Reshaping a minibinder for a chorismate--pyruvate lyase family protein

A glutamate in a target loop is surrounded by four binder side chains: a methionine, a phenylalanine, an arginine and a tyrosine. That target is a chorismate--pyruvate lyase family protein from Ideonella, and our binder is a helical design of 90 residues. Structures and outcomes alike are computed, so each verdict on binding is predicted from a modelled interface rather than measured.

Here is the target: MRPVTGQALRWLRAEGSLTMHLRRARAPLTVQVLGQAREPARAEDARPLGLRPGTAVLGRTVLLVGDGRPMVLAHSVVRAAVARGPWRALGGLGSRPLAELLFTRADVDRSPLWQAWLPPAHPLARWVARAWQQATGQPFPGRGVWRRWSCFERQGQSLLVNEFFVPGEVAAWPVRARQRAGRYRRSE

And here is the starting binder: MAEENKKRREKAKEVAKKLIEEMRKDPRYSLDDMMMAVFAVKQAKLLLKMNPNISKEDLRRIDRERLEGNPFYDPKVRKVALEAIEKVLR

Each step makes replacements in the best binder so far, which we call the template.

We begin with D74K+K87E. Binder Asp74, in a loop, forms salt bridges with target Arg24 and Arg176, while Lys87 in helix 4 has no lasting contact. The predicted effect is that binding gets stronger, and both replacements are kept. Yet Lys74 now faces the like charge of Arg24, binder Asp33 loses its own bridge, and Glu87 finds no partner. The contacts don't explain this gain.

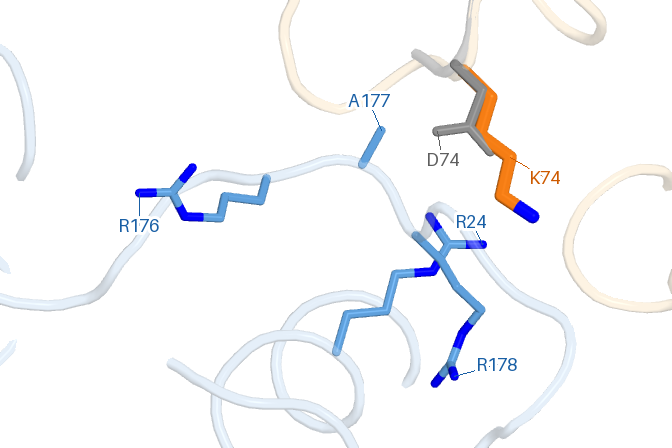
D74K, with the old side chain gray, the new one orange, and target residues including Arg24 and Arg176 blue. Throughout, dashed lines are the polar contacts of just the one model drawn; the text goes by what most predictions agree on, which may be fewer bonds.

Next comes Q43Y+F72W. Binder Gln43 in helix 2 hydrogen-bonds to target Arg110, and loop residue Phe72 nestles among target Arg10, Trp11, Ala14, His21 and Val175. The pair is predicted to be very harmful to binding. Trp72 keeps those neighbours and adds a backbone hydrogen bond, while Tyr43 disengages. Either the lost bond or the larger ring could be responsible.

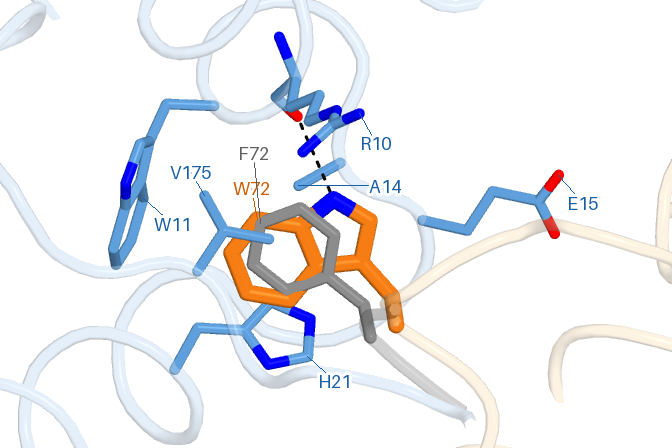
F72W among target Arg10, Trp11, Ala14, His21 and Val175.

In K13Q+D32M, we replace a helix 1 lysine touching target Asp107 and a helix 2 aspartate that touches target Met20 and pairs with Arg23. Set against the template, this variant is a much weaker predicted binder. Gln13 bonds to the backbone of target Ala106, Met32 lies against target Met20, His21 and Arg24, and binder Lys42 switches partners. We can't separate the two effects.

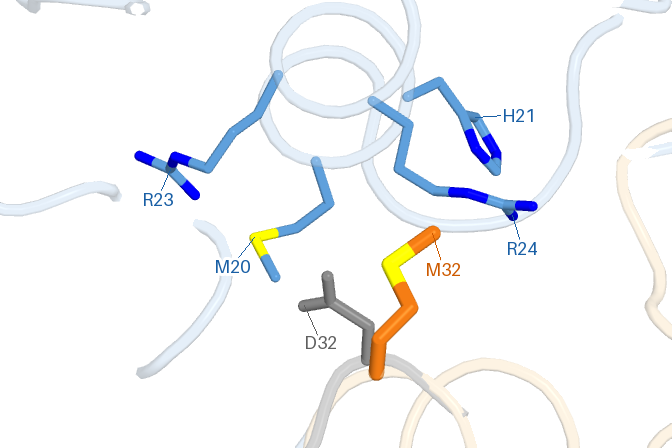
D32M beside target Met20, His21, Arg23 and Arg24.

Now take A16L, where the helix 1 alanine rests against target Ala106. The modelled binder falls far short of the template. Leu16 still meets Ala106, but the binder shifts, and its Met36 leaves target Glu15, Gly16 and His21. This particular template apparently has to move to accommodate the bulk.

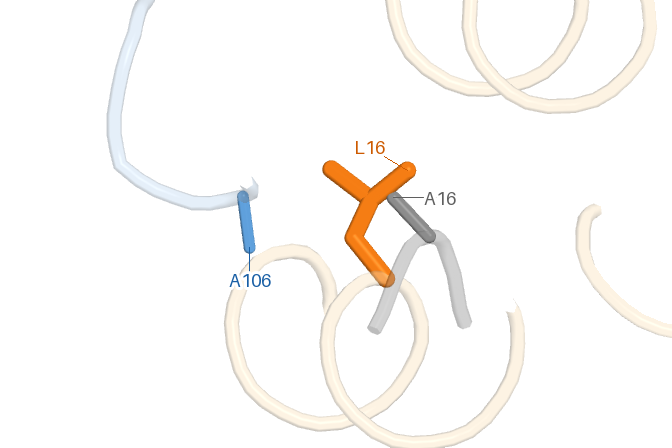
A16L next to target Ala106.

M35I+F72V changes both the helix 2 methionine lying across target Ala99, Phe103 and Thr104 and the loop phenylalanine. Binding is expected to get much weaker. Ile35 reaches only target Phe103, and Val72 only target His21. Short, branched side chains probably cover too little surface, though neither is tested alone.

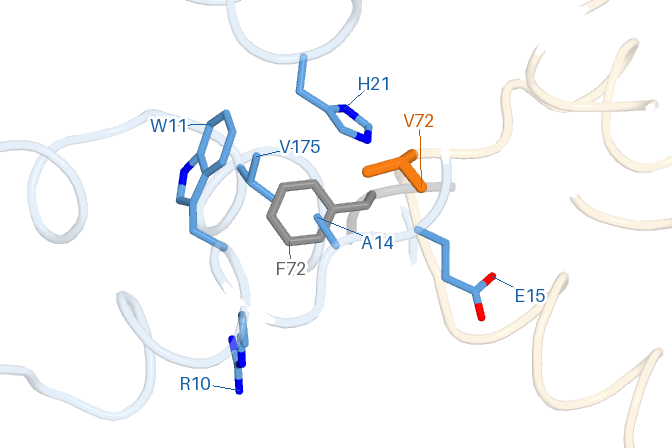
F72V with target Arg10, Trp11, Ala14, His21 and Val175.

Q43M returns to the glutamine that hydrogen-bonds to target Arg110. The computed effect on binding is strongly harmful. Methionine touches the arginine without that bond, and binder Ala16, Met36 and Phe72 lose contacts. The polar link may help seat this template.

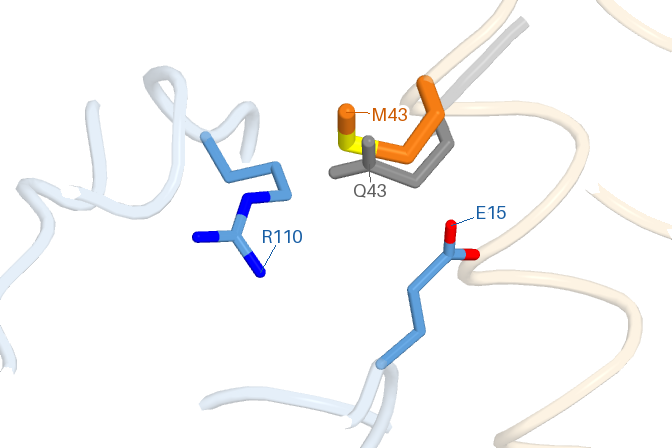
Q43M with target Glu15 and Arg110.

N70Q lengthens a binder loop asparagine that only grazes target Glu15. Compared with the template, the variant is predicted to bind far more weakly. Gln70 gains hydrogen bonds to the target backbone at Arg13 and Glu15, while binder Phe72 loses target Arg10. Perhaps the new bonds compromise the loop's fit.

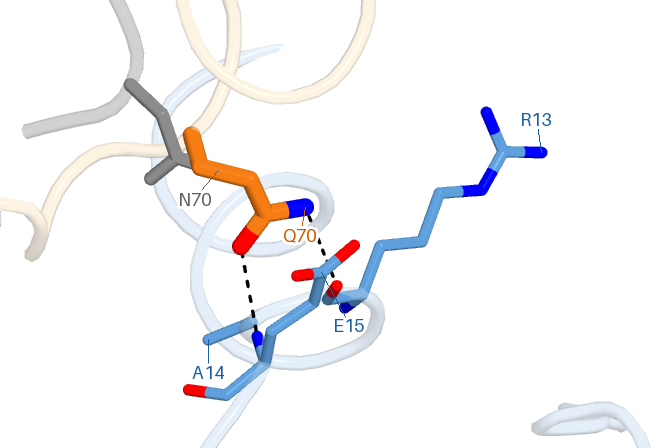
N70Q alongside target Arg13, Ala14 and Glu15.

With F39D, we remove a helix 2 ring that sits against target Glu15, Gly16, Phe103 and Arg110. In the prediction, this binder outperforms the template, and it takes over. Asp39 forms a salt bridge with Arg110 and a hydrogen bond to the Gly16 backbone. These polar links plausibly outweigh having a negative charge near Glu15.

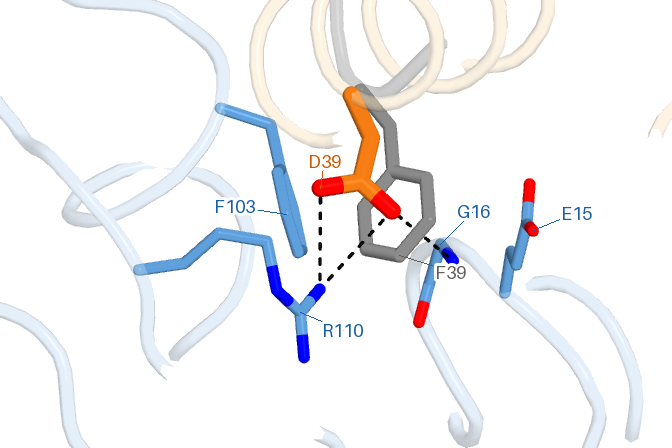
F39D among target Glu15, Gly16, Phe103 and Arg110.

Consider D32I+M35W, replacing the aspartate paired with target Arg23 and the methionine over target Phe103. The predicted result is much weaker binding. The binder moves, and neither new side chain holds a steady contact. Tryptophan may be too bulky for a place that suits flexible methionine.

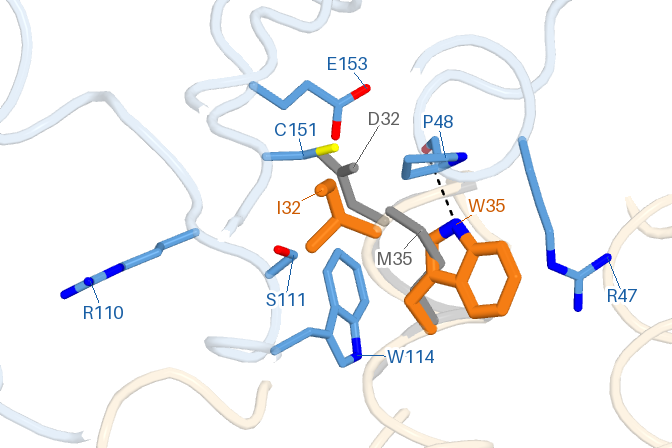
D32I+M35W, with the old binder laid onto the new pose, and target residues including Arg47, Arg110 and Trp114.

I20H alters the helix 1 isoleucine that leans on target Thr104, Arg105 and Ala106. The replacement is predicted to do binding considerable harm. His20 bonds to the Thr104 backbone, but the packing disappears, as do contacts from binder Lys13 and Ala16. This stretch seems to prefer a nonpolar partner.

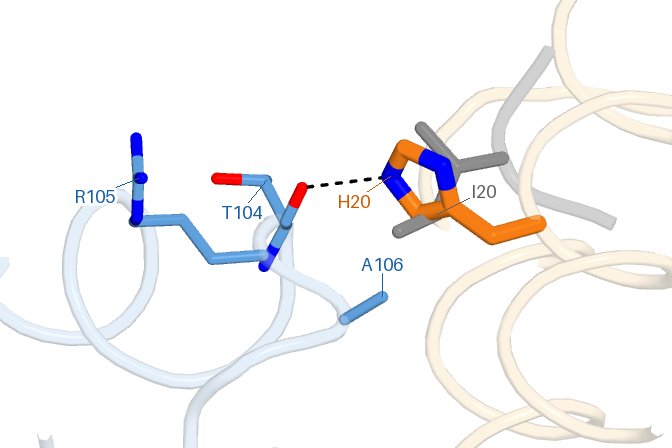
I20H beside target Thr104, Arg105 and Ala106.

In E3F+K42Q, binder Glu3 has no stable contact, whereas Lys42 in helix 2 bonds to the target backbone at Arg105 and Val108. The variant is predicted to be equivalent to the template, which stays. Phe3 remains unengaged, and Gln42 bonds to the backbone of target Leu102 while touching Phe103, Val108 and Arg110. One long hydrogen-bond donor may stand in for another.

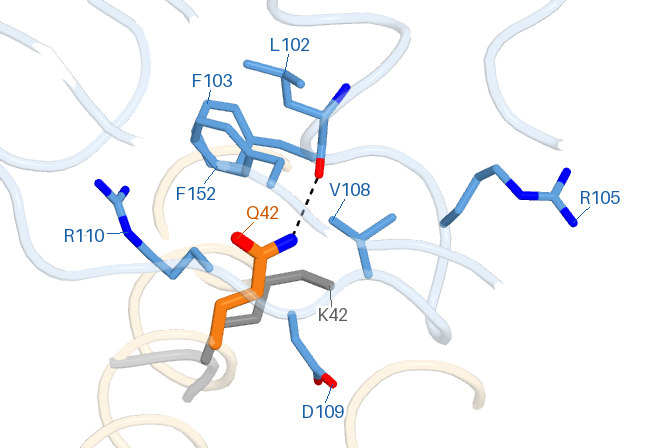
K42Q with target Leu102, Phe103, Arg105, Val108 and Arg110.

Now D32I comes alone, again removing the partner of target Arg23. The modelled binder performs like the template and isn't kept. Ile32 rests on target Met20 and Arg24, perhaps offsetting the missing salt bridge. That points to Trp35, alone or in combination, as the trouble in D32I+M35W.

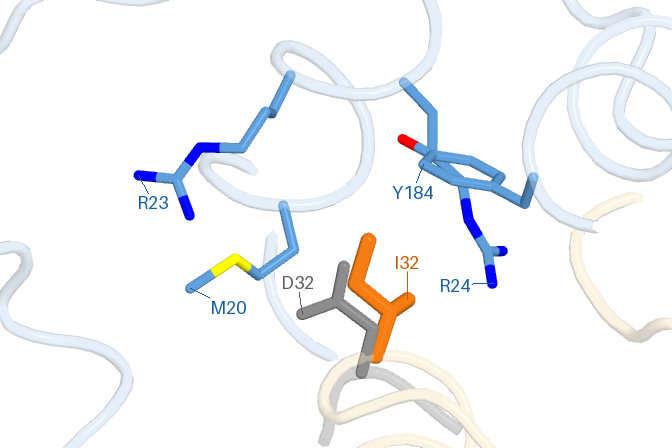
D32I near target Met20, Arg23, Arg24 and Tyr184.

D39Y+G69S replaces the aspartate paired with target Arg110 and a helix 3 glycine with no steady contact. Binding is expected to get stronger, and both replacements enter the template. Tyr39 restores ring contacts with target Glu15, Gly16, Phe103 and Arg110, and also hydrogen-bonds to that arginine. Combining packing with polarity may help, although Ser69, still without a target partner, could contribute indirectly.

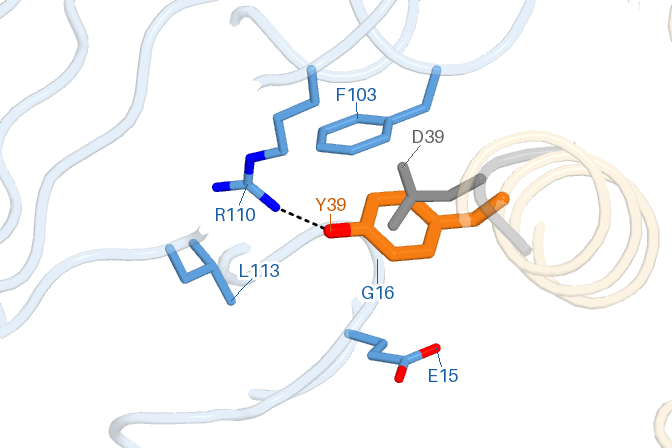
D39Y among target Glu15, Gly16, Phe103 and Arg110.

Y39D+Q43M exchanges that tyrosine along with binder Gln43, which by now merely brushes target Glu15. For predicted binding the pair is inconsequential, so the template stands. Asp39 regains its bridge to target Arg110, and Met43 touches Glu15 and Arg110. Methionine may be tolerated here because position 39 now supplies the arginine's polar partner.

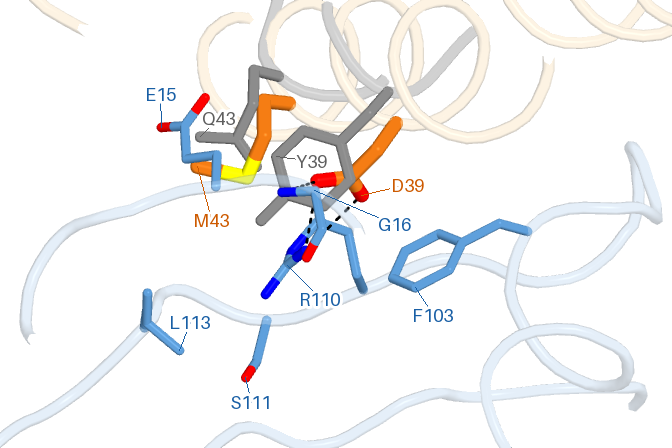
Y39D+Q43M with target Glu15, Gly16, Phe103 and Arg110.

A16L+Y39D changes the same tyrosine and the alanine that now just skims target Ala106. This variant is computed to bind about as well as the template, and isn't adopted. Leu16 settles against Ala106, and Asp39 pairs with target Arg110. Leucine's earlier cost therefore seems to depend on the surrounding sequence.

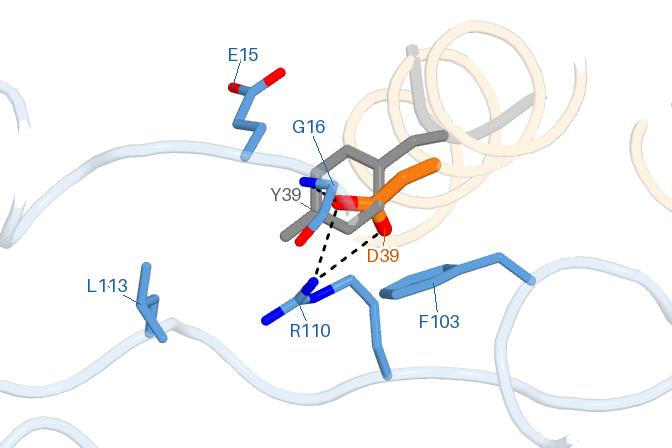
Y39D beside target Glu15, Gly16, Phe103 and Arg110.

The best design overall carries F39Y+G69S+D74K+K87E and is predicted to bind far better than the start: MAEENKKRREKAKEVAKKLIEEMRKDPRYSLDDMMMAVYAVKQAKLLLKMNPNISKEDLRRIDRERLESNPFYKPKVRKVALEAIEEVLR

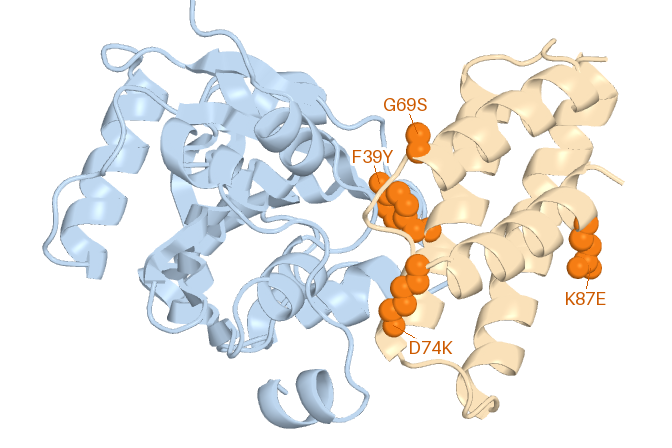
The final complex, with the target pale blue, the binder pale orange, and side chains that differ from the start as orange spheres.

So what does this target want? Along binder helix 2, the predictions favor a polar partner for target Arg110 at position 39, either tyrosine or aspartate. The best design keeps flexible Met35 and Met36 against target Phe103 and Met20, and a long donor at 42 for the target backbone. Binder Arg66 and Tyr73 make polar links to target Glu15, nonpolar Ile20 meets target Arg105 and Ala106, and binder Phe72 covers the patch around target Trp11. Position 32 accepts aspartate or isoleucine, and binder Lys74 with Glu87 is favored for unexplained reasons.

The predictions disfavor histidine at 20, glutamine at 70, and variants that resize 35 or 72, though those changes always come paired with another replacement. Leucine at 16 and methionine at 43 are tolerated only in the later variants carrying Asp39 and Ser69. Above all, the predictions favor adding polar bonds where the surrounding packing largely survives.